Biochemist: The target is an AraC-like DNA-binding protein from Luteibacter.

Target sequence: MNESRLPPWARERLQRFIDAHLGRRLAISELASSIGYSESYFFRAFKASFGSTPHAYVLTRRLERACELMLATDDALSDIAVRCGLADQAHFTRRFRRAFDTPPGEWRRRERAVTFPP

Starting nanobody: QVQLVETGGGLVQAGGSLRLSCAASGNVRYYNQRGWYRQAPGKQRELVAAITSRGSTTYADSVQGRFTISRDNAKNAVYLQMNSLTPEDTAVYFCNAAFYLKDEGDDSLNYWGQGTQVTVSS

Predicted complex (target, then binder):
Amino acid sequence: MNESRLPPWARERLQRFIDAHLGRRLAISELASSIGYSESYFFRAFKASFGSTPHAYVLTRRLERACELMLATDDALSDIAVRCGLADQAHFTRRFRRAFDTPPGEWRRRERAVTFPP
Amino acid sequence: QVQLVETGGGLVQAGGSLRLSCAASGNVRYYNQRGWYRQAPGKQRELVAAITSRGSTTYADSVQGRFTISRDNAKNAVYLQMNSLTPEDTAVYFCNAAFYLKDEGDDSLNYWGQGTQVTVSS
């Protein structure tokens, strides 16, 4: 459990950094540098601490933010995709469908019906 | 911050029933899988039941037909109805939320509750 885990301050800094910059490209080197680590050590320590690779974590956070925006706003899916750092609506739809087994538009309609029933 | 809290555990006689609840805070409702795992003393944690965001369910063979997982998105809650309990069901039961990424090496982000004890006496 304790082999390569990040200290709490580094984990918290990474979480805040990633969440603040989801809307743009995030290089792994940039994430490692934000806490003063080499890339190779960073990958191991990140996986041990977060339970996933940095790439998977960032994608998850992007899709989570997209879900928040789909429920909180009436923004078009194309605008949400770009704001969440997903290249375009087609890319967003493909990643979303793989994660949720449904297109984002259908997911949005269904989740709004549950959250805000008529 | 995501937190998962299990309730509903306790002592029950064999043949009885219990219903576990998992209340969640934060964005866990958007995670594409919710589940229940259990760990008996000296054993590995094992999957009991899982439910996807679309409602598809999966059960361990040992509980199929006796346990039912369900969710209430409005309350951000997941439930495990456990019927026909046997002493072999005795374990700590953990609620799980996962963001599973197919074809990304099956990588996932997981959140776990603290666990609730279920004890089935004969």
């Amino acid at each position: 459990m304790n082999e390569s885990r990040l200290p709490p301050w580094a984990r918290e800094r990474l979480q805040r950094f990633i969440d603040a910059h989801l809307g743009r490209r995030l290089a792994i080197s940039e994430l490692a540098s934000s806490i003063g680590y080499s890339e190779s050590y960073f990958f191991r320590a990140f996986k041990a601490s977060f339970g996933s690779t940095p790439h998977a974590y960032v994608l998850t956070r992007r899709l989570e933010r997209a879900c928040e925006l789909m429920l909180a706003t009436d923004d078009a899916l194309s605008d949400i995709a770009v704001r969440c750092g997903l290249a375009d609506q087609a890319h967003f739809t493909r990643r979303f469908r793989r994660a949720f087994d449904t297109p984002p538009g259908e997911w949005r309609r269904r989740e709004r019906a549950v959250t805000f029933p008529p | 911050q995501v937190q998962l809290v299990e309730t509903g555990g306790g002592l029950v006689q064999a043949g009885g029933s219990l219903r576990l609840s998992c209340a969640a805070s934060g964005n866990v409702r958007y995670y594409n899988q919710r589940g229940w795992y259990r760990q008996a003393p000296g054993k590995q944690r094992e999957l009991v039941a899982a439910i996807t965001s679309r409602g598809s369910t999966t059960y361990a063979d040992s509980v199929q037909g006796r346990f039912t997982i369900s969710r209430d998105n409005a309350k951000n809650a997941v439930y495990l109805q456990m019927n026909s309990l046997t002493p072999e069901d005795t374990a700590v039961y953990f609620c799980n939320a996962a963001f599973y990424l197919k074809d990304e090496g099956d990588d996932s982000l997981n959140y776990w509750g603290q666990g609730t004890q279920v004890t089935v006496s004969s």

Structural biologist: All structures and outcomes here are computed predictions, not measurements.

Biochemist: Numbering each chain sequentially, what happens with Y to V at position 100 and L to V at position 101 in the nanobody's CDR3?

Structural biologist: Computed binding is essentially unchanged, so the start remains the incumbent. Neither design docks convincingly, leaving no contacts to compare.

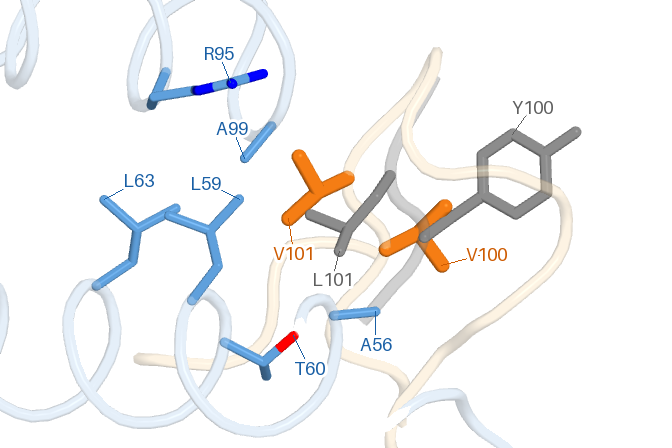
Valines at binder positions 100 and 101 near target L59, T60 and L63, with old side chains gray, new ones orange and target residues blue. These views use one predicted model apiece and draw its polar contacts as dashes; the text counts only contacts that most of the models share.

Biochemist: And S to D at position 53 in CDR2, with F to G at position 99 in CDR3?

Structural biologist: That variant ranks lower. Glycine removes an aromatic ring and may loosen the loop, but neither design has a reliable placement to confirm this.

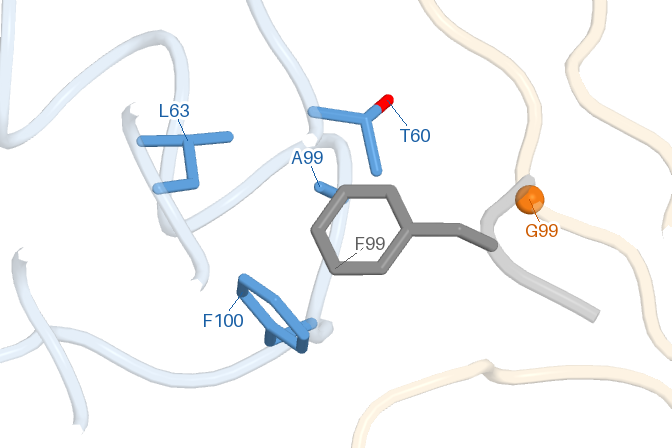
F to G at position 99, near target T60, L63 and F100.

Biochemist: What about D to F at position 107, in CDR3?

Structural biologist: It is predicted to improve binding and becomes the incumbent. A defined interface appears, with the new ring against target S52, A56 and T60. These small, uncharged residues probably accommodate a hydrophobic ring more readily than a carboxylate, which is costly to strip of water.

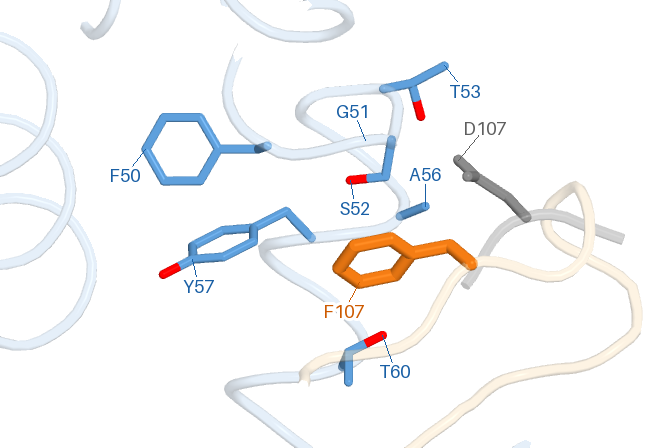
D to F at position 107, near target S52, A56, Y57 and T60.

Biochemist: In the same loop, L to R at position 101 and D to Q at position 103?

Structural biologist: Computed binding goes down sharply, and the docking becomes uncertain. Binder L101 nestles against target L59 and L63, while binder D103 forms a salt bridge with target R98. The pair brings charge to a greasy patch and removes that bridge; either could contribute.

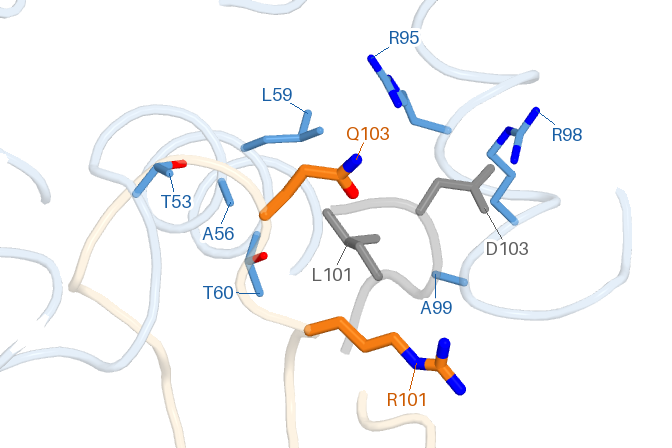
Arginine 101 and glutamine 103 overlaid on the incumbent's pose, near target L59, T60 and R98.

Biochemist: How about D to S at position 103 with G to P at position 105?

Structural biologist: This ranks higher and is carried forward. Serine only grazes target R98, so that salt bridge is dispensable, casting suspicion on the previous variant's arginine. Binder N32, R54 and E104 also lose contacts, so the contacts don't explain the gain. Position 105 has no lasting partner either way, though proline may stiffen CDR3.

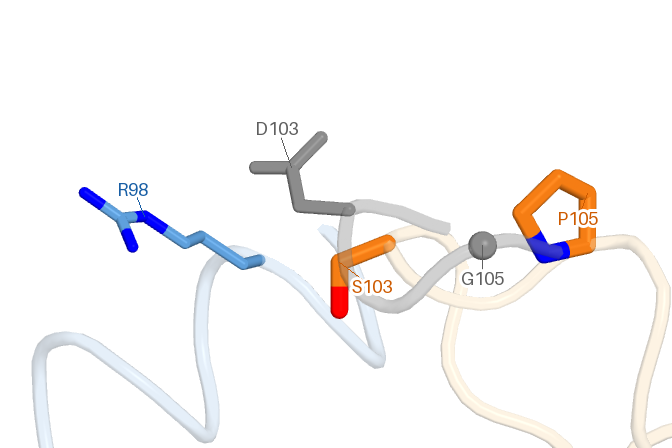
The new binder S103 and P105, with target R98.

Biochemist: Next door, D to Q at position 106?

Structural biologist: The replacement is computed to be unfavorable. Aspartate skims target G51; glutamine skims G51 and S52. Binder F107 and Y111 gain contacts, but binder L101 leaves target L59 and L63, and binder R29 leaves target V114, losses that may outweigh the gains.

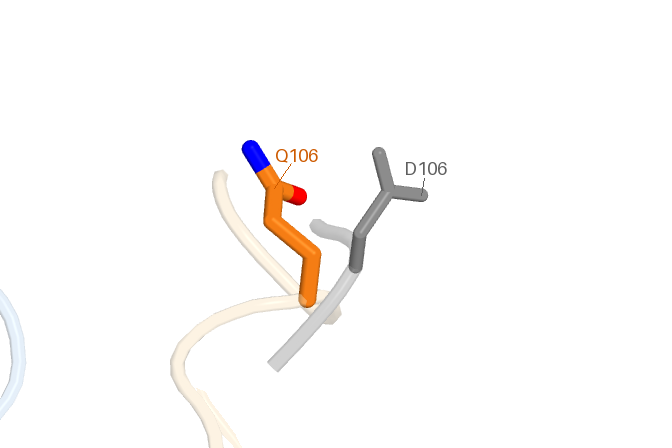
D to Q at position 106, with no target residue close enough to draw.

Biochemist: What of R to S at position 54 in CDR2 and N to H at position 110 in CDR3?

Structural biologist: They are predicted to impair binding severely, and no dependable complex emerges. Neither original residue steadily touches the target, so the contacts offer no explanation.

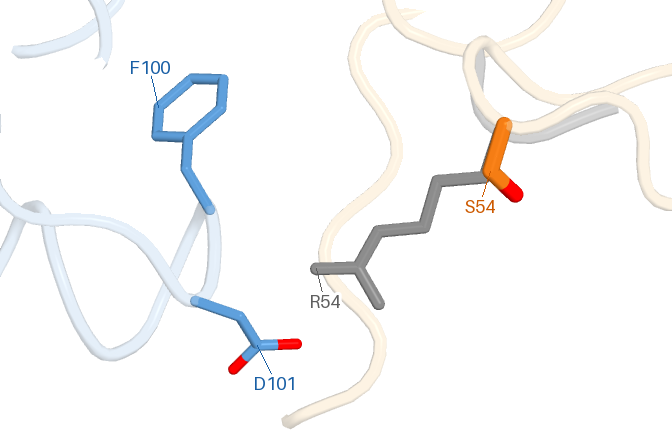
R to S at position 54, overlaid on the incumbent's pose near target F100 and D101.

Biochemist: And Y to F at position 31 in CDR1, with R to G at position 54?

Structural biologist: This variant ranks far lower, with no clear docking. Binder Y31 hydrogen-bonds to target E64 in the incumbent, and phenylalanine lacks the hydroxyl. That is a plausible cause, but this variant and the previous one also share the loss of binder R54.

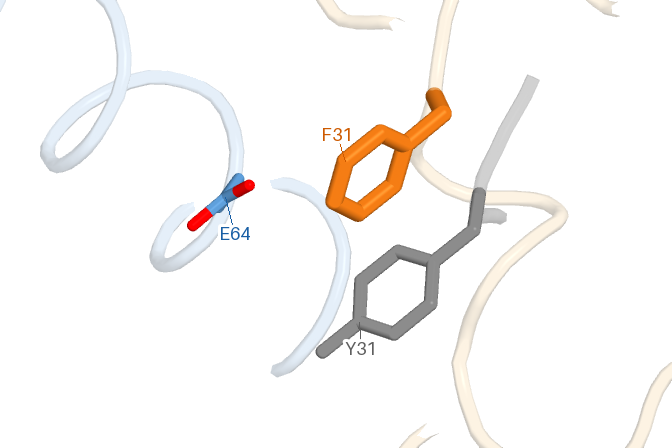
Y to F at position 31, beside target E64.

Biochemist: Back in CDR3, Y to K at position 100 and N to H at position 110?

Structural biologist: Computed binding goes up, giving a new incumbent. Neither position holds a target contact before or after, so the effect seems indirect. Binder N27 gains target L71 and T115, and binder K102 reaches target D101, while binder Y30 and F99 shed some packing. Histidine's acceptance here suggests that losing binder R54 was the earlier problem.

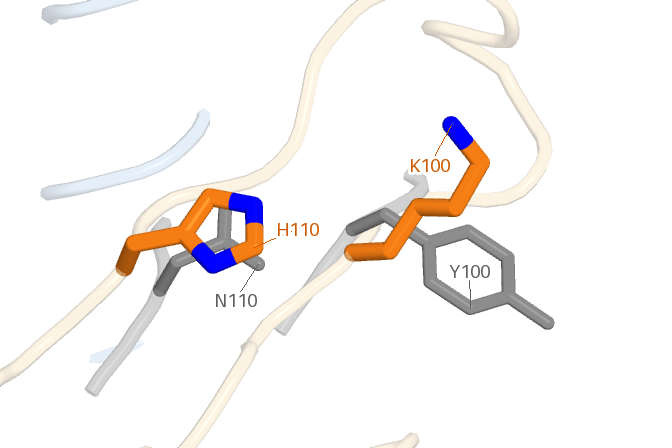
The new binder K100 and H110, with no target residue in range.

Biochemist: What does S to A at position 108 do?

Structural biologist: It is predicted to diminish binding. Neither side chain engages the target, but losing the hydroxyl may shift CDR3. Binder Y30 and F99 regain packing, whereas binder N27, R29 and L101 lose contacts with target T115, V114 and L59, respectively.

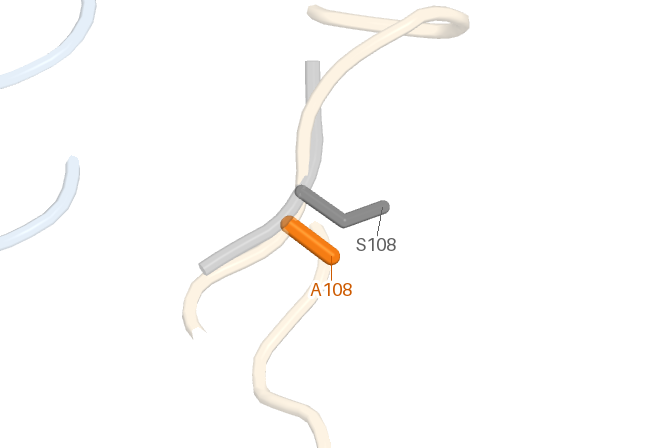
S to A at position 108, with no target residue nearby.

Biochemist: Take N to D at position 27, Y to L at position 31 and F to W at position 99.

Structural biologist: Computed binding goes down steeply, and the placement becomes unreliable. In the incumbent's CDR1, N27 and Y31 hydrogen-bond to target T115 and E64, respectively, while binder F99 rests against target T60, E64 and F100. Leucine lacks the hydroxyl, aspartate adds charge and tryptophan adds bulk, but their effects can't be separated.

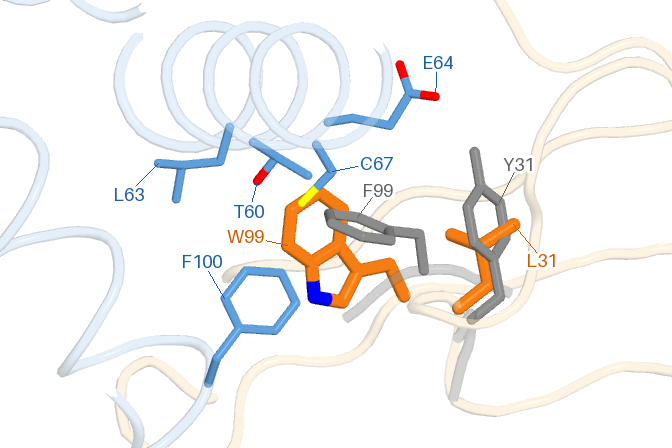
The new binder L31 and W99, near target T60, E64 and F100.

Biochemist: And T to D at position 52 in CDR2, plus A to L at position 98 and D to Y at position 106 in CDR3?

Structural biologist: Together they are predicted to boost binding, and all three are kept. Positions 52 and 98 still lack steady target contacts, and tyrosine merely brushes target G51, as aspartate does. The contacts don't reveal which replacement helps, or why.

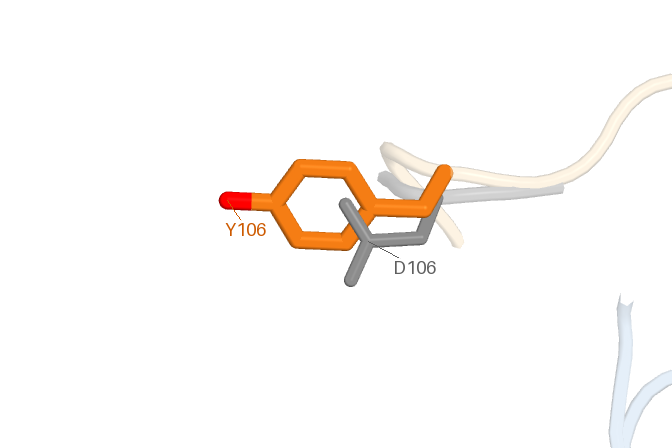
D to Y at position 106, with no target residue close enough to draw.

Biochemist: What about F to I at position 99 and L to F at position 109?

Structural biologist: The pair ranks far lower and has no trustworthy pose. Binder L109, in CDR3, fits against target Y57, T60 and R61, where a ring may be too bulky. Branched isoleucine may also fill the space beside target F100 less well than flat phenylalanine.

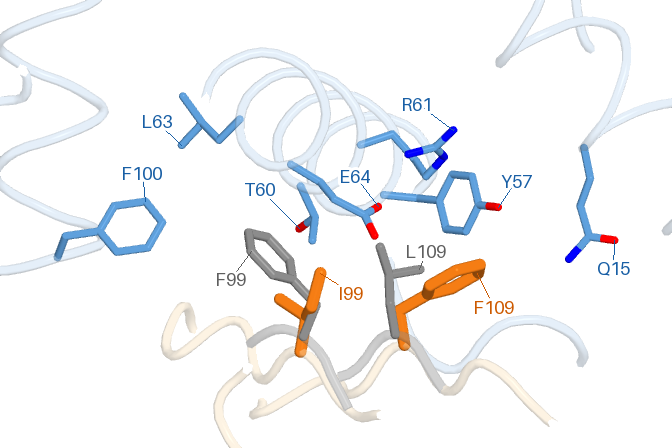
The new binder I99 and F109, overlaid on the incumbent's pose near target Y57, T60, R61 and F100.

Biochemist: In CDR1, N to Q at position 27 and Y to E at position 30?

Structural biologist: That is computed to be strongly unfavorable, leaving the interface undefined. Binder N27 now only skims the target, but binder Y30 lies against target C67, L71 and W107. A carboxylate on that hydrophobic patch is the likelier culprit, though it isn't tested alone.

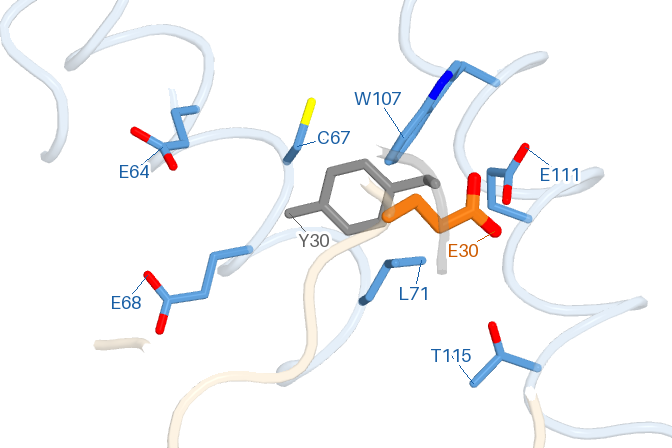
Y to E at position 30, overlaid on the incumbent's pose near target C67, L71 and W107.

Biochemist: And Y to F at position 111, in CDR3?

Structural biologist: It is predicted to impair binding greatly, and the docking loses definition. Binder Y111 both leans on and hydrogen-bonds to target E64. Only the hydroxyl is removed, which suggests this bond matters a great deal.

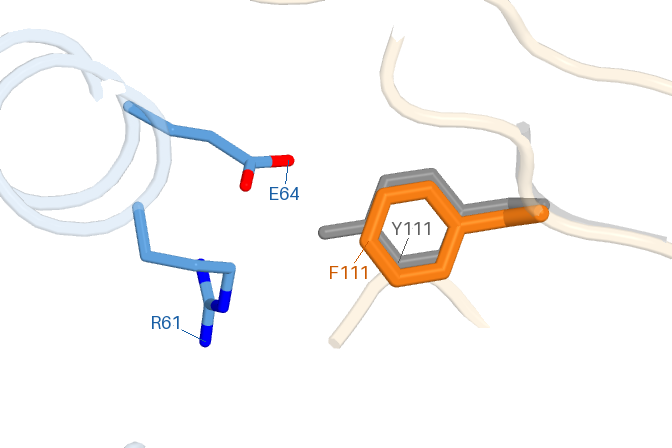
Y to F at position 111, overlaid on the incumbent's pose near target R61 and E64.

Biochemist: How does F to Y at position 99 fare?

Structural biologist: Computed binding goes down heavily, with no settled pose. The original ring sits among target T60, E64 and F100, where an added hydroxyl may be crowded or buried without a partner. A snug site would also fit the glycine, tryptophan and isoleucine variants, although those carry other replacements.

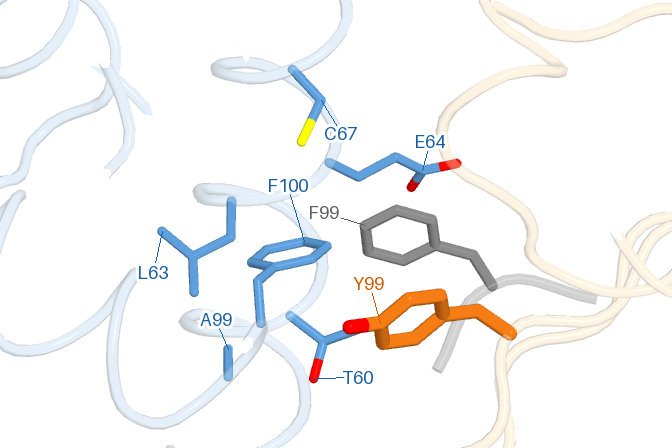
F to Y at position 99, overlaid on the incumbent's pose near target T60, L63, E64 and F100.

Biochemist: Which design is best overall?

Structural biologist: The incumbent ranks far higher than the start and has a confidently predicted interface. Its new residues are D52, L98, K100, S103, P105, Y106, F107 and H110.

Final sequence: QVQLVETGGGLVQAGGSLRLSCAASGNVRYYNQRGWYRQAPGKQRELVAAIDSRGSTTYADSVQGRFTISRDNAKNAVYLQMNSLTPEDTAVYFCNALFKLKSEPYFSLHYWGQGTQVTVSS

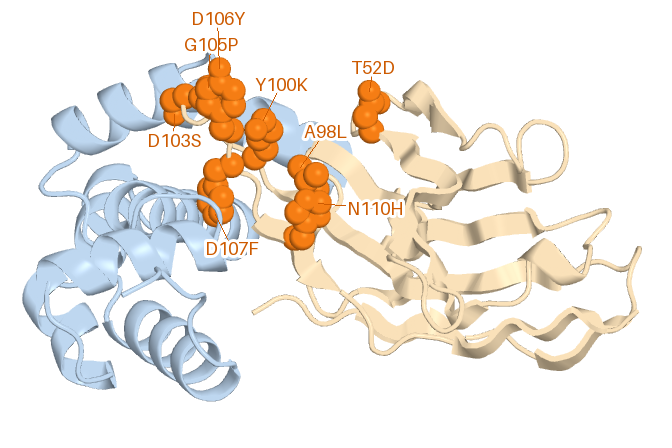
The final complex, with the target pale blue, the binder pale orange and side chains that differ from the start as orange spheres.

Biochemist: So what does this target want from a binder?

Structural biologist: The predictions favor closely fitting hydrophobic side chains around target T60, supplied by binder F99, L101, F107 and L109. They favor tyrosines at binder positions 31 and 111 to hydrogen-bond with target E64, with the cleaner evidence at 111, and an aromatic at binder position 30 against target C67, L71 and W107. Positive charges complete the modelled interface, with binder R29 and K102 forming salt bridges to target E111 and D101, respectively.

They argue against reshaping binder F99, removing the hydroxyl of binder Y111 or returning position 107 to aspartate. Less directly, they discourage charge at binder positions 30 and 101, extra bulk at 109, and replacing binder R54, even though it has no steady target contact.